# Changing a minibinder against an archaeal DUF4398 protein

The target is a DUF4398 domain-containing protein from Archaea.

Target sequence: MADEKGGKQMAAFLIKKGDYLSGLAVTHAQSAEHEKAKKLYLQAASWYKKAGAEEKKKGAISLAREQASLEQEADK

Starting binder sequence: SRKIIRAIRNLIILIRNIIQRIRDLRKEVEAARREGDEEAERFIKTFIEQIKTDLKSLRERLERLKKLLEELKKNNDD

Modelled complex:
């Protein structure tokens, strides 16, 4: 019997995609590209949500909010 | 120039990590294919192609930073 319906297996791949996007976001944050980093963190959070990875989702949202705050400060 | 050197180092580390991620994902494609899991195989293949596109852009960014650093070194070392 194949594990074609393995939601746990697909969840792992969804988490990996969130992790990849979070990693890209870090690089943009380090370059002060805060709007781009914010968008990438929110995309990562969306994938974590689909995976049921609630703690990773919360973390990505928190980082996105931090980038939004930094962008607003930089625009002044 | 220290900021540019740090940016180059960070980008090299990111690129190396991304290349390793592609290698790991290719192993997962093979595993999904052997198991007949067409949905997983398709998802991972699409993910790899997205990463390859991003990798190309990151390599171009690295080359621009290297050129900038070289230009700054010429102005300072002369």
């Amino acid at each position: 019997m194949a594990d074609e319906k393995g939601g746990k297996q697909m969840a792992a791949f969804l988490i990996k995609k969130g992790d990849y996007l979070s990693g890209l976001a870090v690089t943009h944050a380090q370059s002060a590209e805060h709007e781009k980093a914010k968008k990438l963190y929110l995309q990562a959070a969306s994938w974590y949500k689909k995976a049921g990875a609630e703690e990773k989702k919360k973390g990505a949202i928190s980082l996105a909010r931090e980038q939004a705050s930094l962008e607003q400060e930089a625009d002044k | 120039s220290r900021k540019i050197i740090r940016a180059i180092r960070n980008l090299i580390i990111l690129i190396r990590n991304i290349i390793q991620r592609i290698r790991d994902l290719r192993k997962e494609v093979e595993a999904a294919r052997r198991e007949g899991d067409e949905e997983a195989e398709r998802f991972i293949k699409t993910f790899i192609e997205q990463i390859k596109t991003d990798l190309k852009s990151l390599r171009e960014r690295l080359e621009r930073l290297k050129k900038l650093l070289e230009e700054l070194k010429k102005n300072n070392d002369d």

All structures and binding effects here are computed rather than measured, so they may be mistaken.

## Mutant 1

The sequence containing p.Phe43Asn, p.Ile44Tyr and p.Ser57Glu is predicted to bind more tightly than the starting design. On the binder's second helix, Phe43 lies against the target's Met10, Phe13, Leu14, Lys17 and Trp47, of which Asn43 keeps only Phe13. Next door, Tyr44 retains isoleucine's contact with target Phe13 and adds Lys16, whose long hydrocarbon stem may suit an aromatic ring. Position 57 makes no lasting contact either way.

Elsewhere, binder Leu14 gains target Leu24 and binder Phe47 gains target Phe13, while hydrogen bonds to target Gln30 and Lys17 disappear. No single change can take the credit. This mutant becomes the reference, the design on which new changes are made and judged.

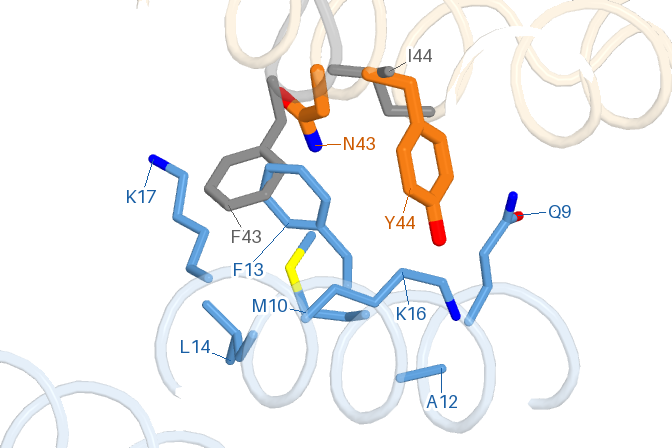
Changes p.Phe43Asn and p.Ile44Tyr near target Met10, Phe13 and Lys16, with old side chains gray, new ones orange and target residues blue. Only one of the repeated predictions is pictured each time, with dashes for its possible hydrogen bonds; the text follows the consensus of the predictions, so the two can differ.

## Mutant 2

Basically, p.Ile18Gln, p.Leu25Tyr, p.Tyr44Lys and p.Gln50Ser push predicted binding sharply downward. In the reference, binder Ile18 rests against target Tyr20 and binder Tyr44 against target Phe13 and Lys16, while Leu25 and Gln50 only graze the target. The mutant cannot be placed reliably, so its contacts are unknown. Plausibly, glutamine weakens a greasy contact and lysine brings an unwelcome positive charge near target Lys16.

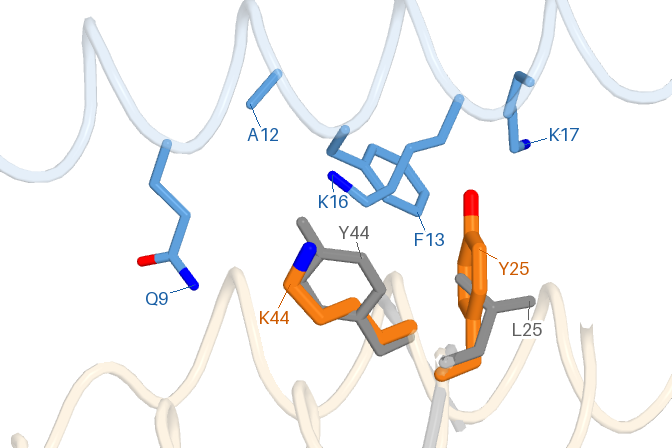
Changes p.Tyr44Lys and p.Leu25Tyr, overlaid on the reference pose near target Phe13 and Lys16.

## Mutant 3

In the p.Leu14Tyr, p.Asn43Tyr and p.Tyr44Met variant, the binder's modelled hold on the target is much weaker. Binder Tyr14 keeps leucine's contacts with target Leu24 and Thr27, adds Gly23, and hydrogen-bonds to the backbone of Tyr20 and Leu24. Binder Tyr43 and Met44 both meet target Phe13, but positions 44 and 28 stop nestling against target Lys16. That loss may matter, though the contacts do not clearly explain so large a drop.

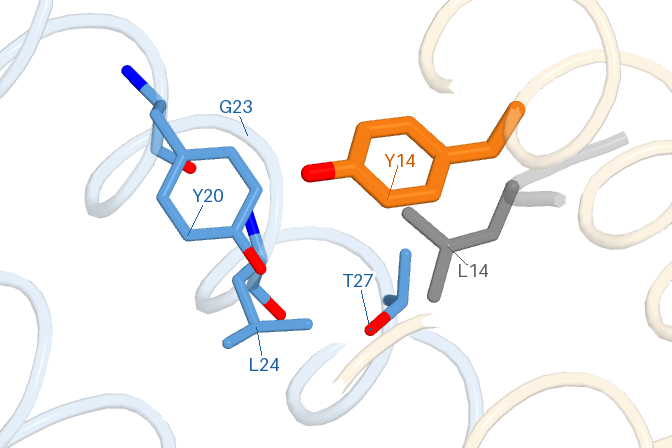
Change p.Leu14Tyr beside target Tyr20, Gly23, Leu24 and Thr27.

## Mutant 4

The sequence containing p.Leu14His, p.Arg21Glu and p.Gln50Trp is expected to bind far more loosely. No dependable arrangement emerges, leaving only the old contacts as clues. Binder Arg21 lies against target Asp19 and Tyr20, so glutamate there could be repelled by the aspartate. Histidine also makes the spot facing target Leu24 more polar, and tryptophan adds bulk near target Lys17.

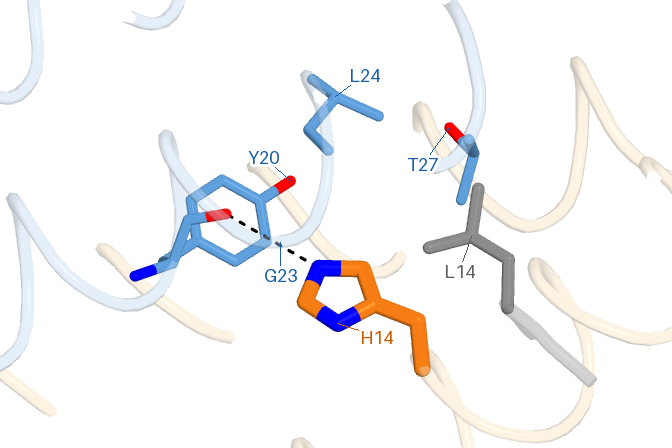
Change p.Leu14His near target Leu24 and Thr27.

## Mutant 5

Together, p.Ile18Tyr, p.Asn43Phe, p.Phe47Leu and p.Asp54Gln push computed binding steeply downward. In the reference, binder Ile18, Phe47 and Asp54 all touch target Tyr20, with Asp54 also hydrogen-bonding to it, while binder Asn43 meets target Phe13. The mutant's placement is uncertain, but remodelling so much of the tyrosine's surroundings probably spoils a close fit.

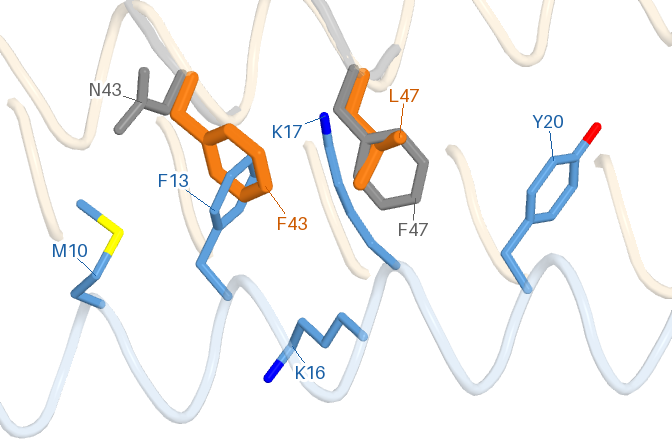
Changes p.Phe47Leu and p.Asn43Phe, overlaid on the reference pose near target Phe13, Lys17 and Tyr20.

## Mutant 6

In the p.Asn10Gln, p.Asn43Glu and p.Arg59Lys variant, the predicted hold is much weaker. Binder Asn10 only brushes target Thr27 and Gln30, and binder Arg59 has no stable target partner. Suspicion therefore falls on Glu43, which would put a charge against target Phe13, although without a trustworthy model of the complex this remains a guess.

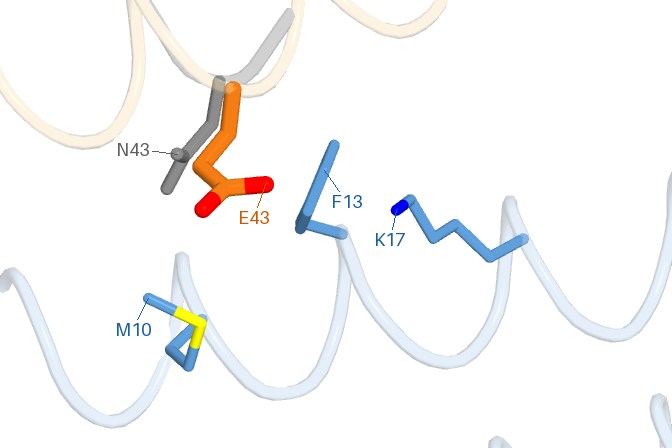
Change p.Asn43Glu, overlaid on the reference pose near target Met10, Phe13 and Lys17.

## Mutant 7

The sequence containing p.Leu14Ile, p.Asn43Phe and p.Arg61Lys is predicted to bind far more loosely. In the reference, binder Leu14 meets target Leu24 and Thr27, Asn43 meets target Phe13, and Arg61 forms a salt bridge with target Glu33. The changes look mild, since isoleucine stays greasy, lysine stays positive and phenylalanine restores the starting residue. Yet no convincing complex results, and the old contacts do not say why.

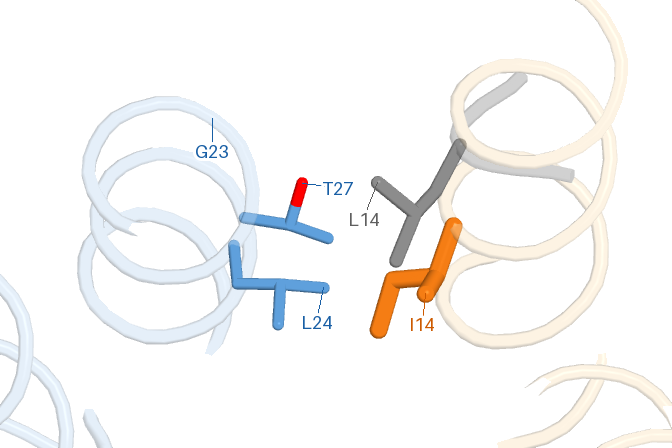
Change p.Leu14Ile beside target Gly23, Leu24 and Thr27.

## Mutant 8

Basically, p.Glu28Asp moves predicted binding almost nowhere. On the binder's first helix, Glu28 both leans against target Lys16 and forms a salt bridge with it. The shorter aspartate keeps only the bridge, suggesting that the extra packing counts for little. The change is not kept.

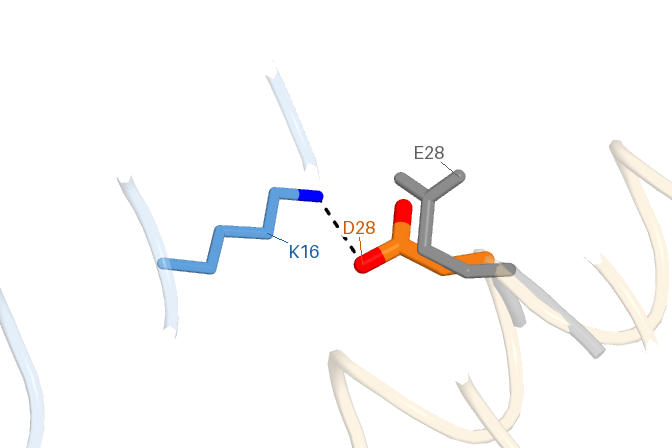
Change p.Glu28Asp beside target Lys16.

## Mutant 9

In the p.Ala40Phe variant, the binder's modelled hold is stronger. Ala40, on the binder's second helix, scarcely reaches target Gln9, whereas phenylalanine settles against both Gln9 and Met10. The ring probably covers surface that a methyl group leaves open, and methionine is a good partner for aromatics. This mutant becomes the reference.

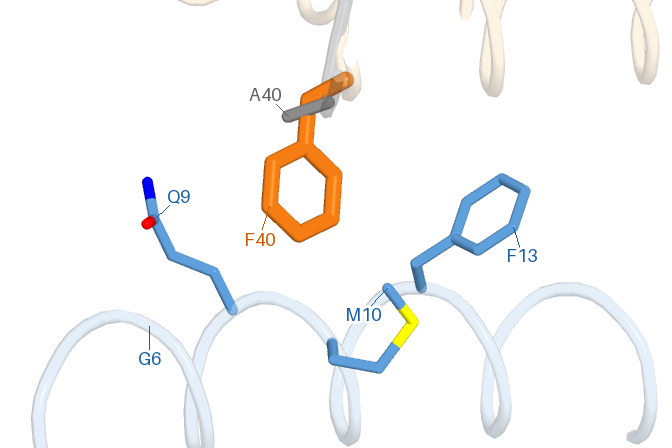
Change p.Ala40Phe near target Gln9, Met10 and Phe13.

## Mutant 10

The sequence containing p.Ile4Leu is expected to bind about as tightly as the reference. Neither side chain, near the start of the binder's first helix, makes a lasting contact with the target, so the swap presumably leaves the interface alone. Ile4 stays.

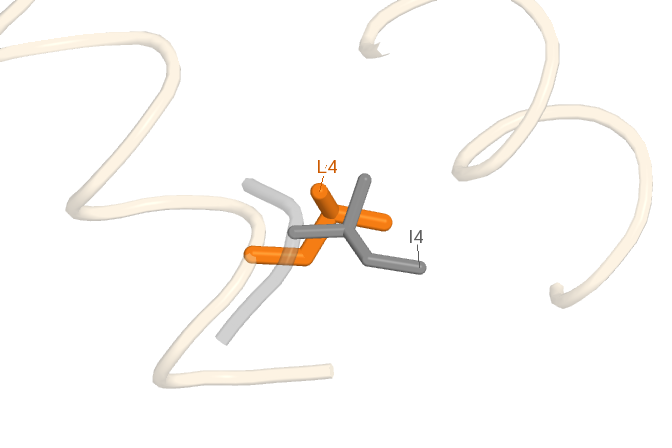
Change p.Ile4Leu, with no target residue near enough to draw.

## Mutant 11

Together, p.Leu14Ala, p.Arg21Ile, p.Glu35Arg and p.Arg61Lys push predicted binding upward. Binder Lys61 keeps the salt bridge to target Glu33, adds a hydrogen bond to Ser31, and no longer shows arginine's close approach to the positive target Lys36, which may ease repulsion. Binder Ala14 keeps target Thr27 but gives up Leu24, Ile21 largely withdraws from target Tyr20, and Arg35 just reaches target Gln9.

Meanwhile, binder Asn10, Phe40 and Asp54 gain contacts with target Gln30, Phe13 and Leu24, respectively, so the helices may be seated better. The individual effects cannot be separated, and all four changes enter the reference.

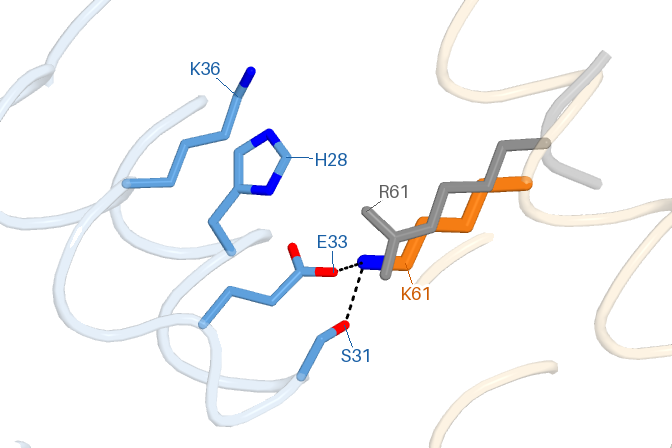
Change p.Arg61Lys near target Ser31, Glu33 and Lys36.

## Mutant 12

In the p.Asn43Met variant, the computed hold is essentially unchanged. Methionine keeps asparagine's contact with target Phe13 and adds Met10, but binder Phe40 loses its own contact with Phe13. Gain and loss may cancel as neighbours compete for one patch. The reference keeps Asn43.

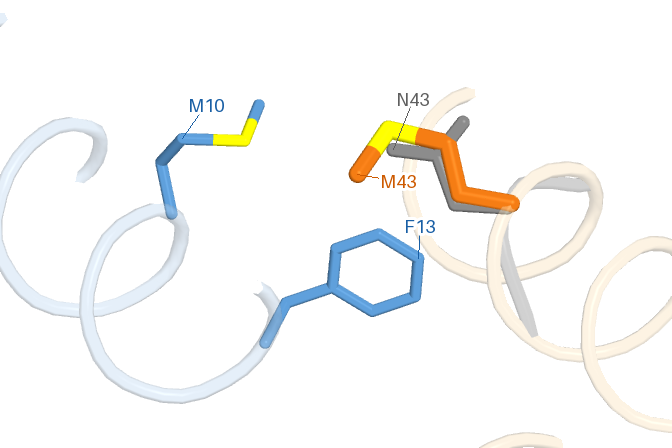
Change p.Asn43Met beside target Met10 and Phe13.

## Mutant 13

The sequence containing p.Asp54Gly is predicted to bind far more loosely. Binder Asp54 hydrogen-bonds to target Tyr20 and sits against both Tyr20 and Leu24. Glycine has no side chain to do either job, and the binder no longer finds a well-defined position. This lone change shows that the site matters, though glycine's tendency to loosen helices may add to the cost.

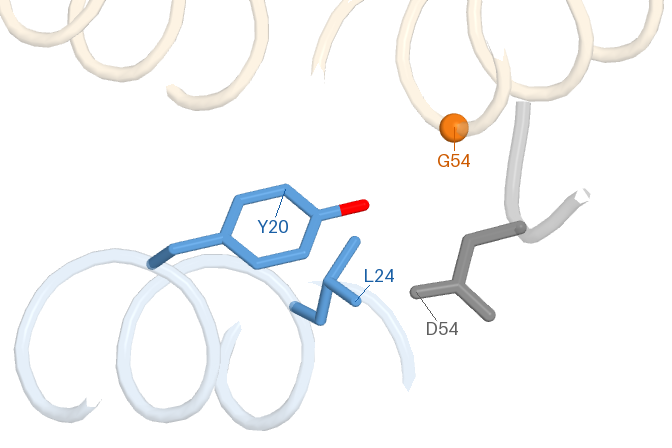
Change p.Asp54Gly beside target Tyr20 and Leu24.

## Mutant 14

Basically, p.Glu39Leu, p.Tyr44Val, p.Asp54Glu and p.Lys61Asp push modelled binding far downward. The new contacts cannot be read with confidence, but binder Asp61 would face target Glu33 with a like charge in place of a salt bridge. Valine may also cover target Phe13 and Lys16 less well, and glutamate may overshoot the hydrogen bond to target Tyr20. Binder Glu39 has only a glancing contact with target Met10 to lose.

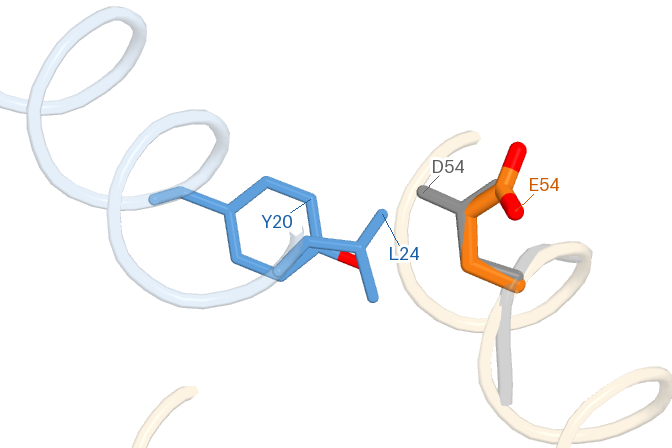
Change p.Asp54Glu, overlaid on the reference pose near target Tyr20 and Leu24.

## Mutant 15

In the p.Ala14Lys, p.Leu25Asn and p.Glu28Gln variant, the predicted hold is weaker. Binder Lys14 still meets target Thr27 and adds a hydrogen bond to the backbone of Gly23. Binder Asn25 turns a faint contact with target Lys16 into a hydrogen bond, while position 28 remains marginal. However, binder Asn10 loses target Gln30 and binder Ile18 loses target Tyr20. The new bonds, which must compete with water, may not repay the lost packing.

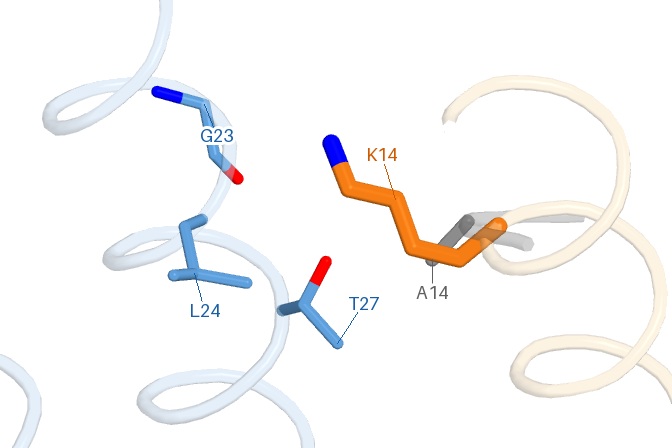
Change p.Ala14Lys near target Gly23, Leu24 and Thr27.

## Mutant 16

The sequence containing p.Arg35Thr, p.Phe40Ala and p.Asp54Leu is expected to bind much more loosely. It removes the binder ring that covers target Gln9, Met10 and Phe13, along with the carboxylate that hydrogen-bonds to target Tyr20. The mutant's position is unresolved, but both losses probably outweigh that of binder Arg35, which merely skims target Gln9.

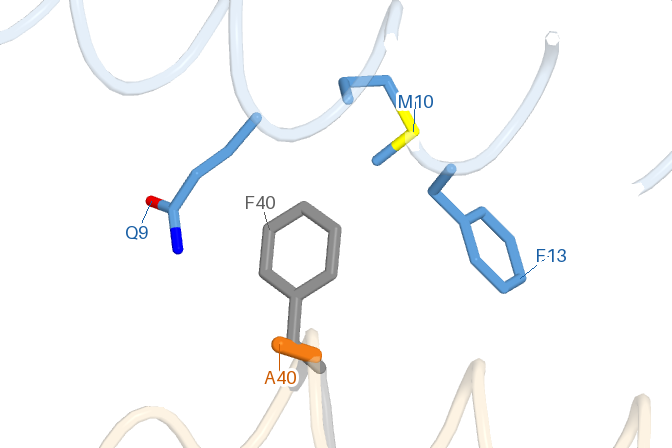
Change p.Phe40Ala, overlaid on the reference pose near target Gln9, Met10 and Phe13.

## Mutant 17

Together, p.Tyr44Lys, p.Phe47Gln and p.Asp54Trp push predicted binding sharply downward. Between them, binder Tyr44 and Phe47 cover target Phe13, Lys16, Lys17 and Tyr20. No reliable complex is found, but flexible polar side chains are likely poor substitutes against these rings and lysine stems. Tryptophan also cannot accept a hydrogen bond as aspartate does.

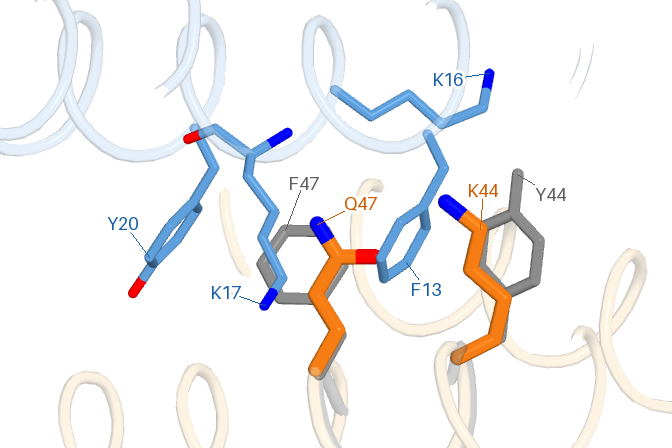
Changes p.Phe47Gln and p.Tyr44Lys, overlaid on the reference pose near target Phe13, Lys16, Lys17 and Tyr20.

## Mutant 18

In the p.Asn10Arg, p.Leu11Ile, p.Glu28Leu and p.Phe40Tyr variant, the computed hold is much weaker. The binder shifts. Its Arg10 still meets target Gln30, Ile11 loses a faint contact with target Thr27, Leu28 lies against target Ala12, and Tyr40 keeps target Gln9 and Met10 but not Phe13.

Binder Asp24 and Leu25 now press against target Lys16, the aspartate forming a salt bridge. However, binder Ala14, Tyr44 and Asp54 lose target Thr27, Lys16 and Leu24, respectively. The shift seems to trade a local gain for losses along the interface.

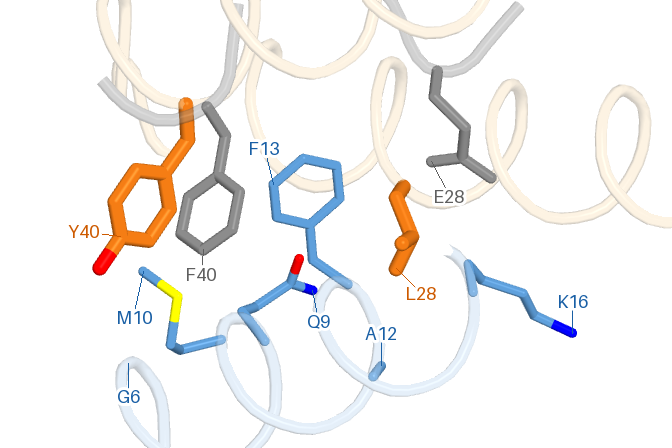
Changes p.Phe40Tyr and p.Glu28Leu near target Gln9, Met10, Ala12, Phe13 and Lys16.

## The final design

Mutant 11 is the best overall and is predicted to bind far more tightly than the start, with a confidently modelled interface. It accumulates the changes of mutants 1, 9 and 11.

Final binder sequence: SRKIIRAIRNLIIAIRNIIQIIRDLRKEVEAARRRGDEEFERNYKTFIEQIKTDLKELREKLERLKKLLEELKKNNDD

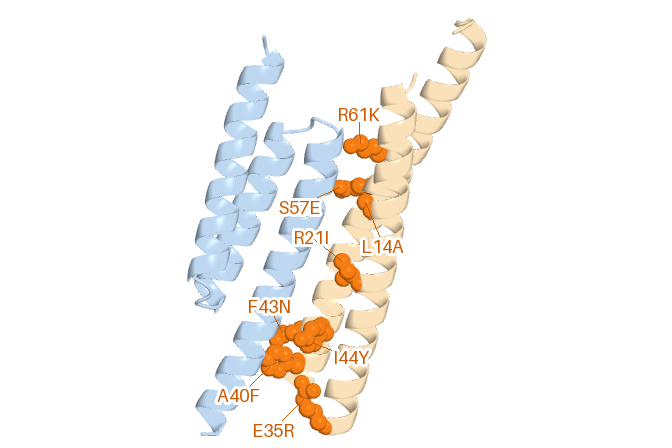
The whole final complex, with the target pale blue, the binder pale orange and side chains that differ from the start as orange spheres.

## What this target wants

The predictions favor aromatic side chains along the binder's second helix. Phe40, Tyr44 and Phe47 gather around target Phe13 and together reach from Gln9 to Tyr20, although only Phe40 has its benefit shown in isolation. Beside them, binder position 43 does about equally well with asparagine or methionine.

At target Tyr20, they favor greasy binder residues, Ile18 and Ile51, plus a short hydrogen-bond acceptor, Asp54. Every mutant replacing that aspartate fares far worse, including one with no other change. Farther along, the best design offers a small Ala14 to target Thr27, Asn10 to target Gln30, and a positive Lys61 to target Ser31 and Glu33.

On the weaker evidence of combined changes, the predictions argue against stripping the aromatic cluster, putting large side chains at binder position 14, or placing acids opposite target Asp19 and Glu33. They also caution against adding hydrogen bonds or salt bridges at the expense of existing packing.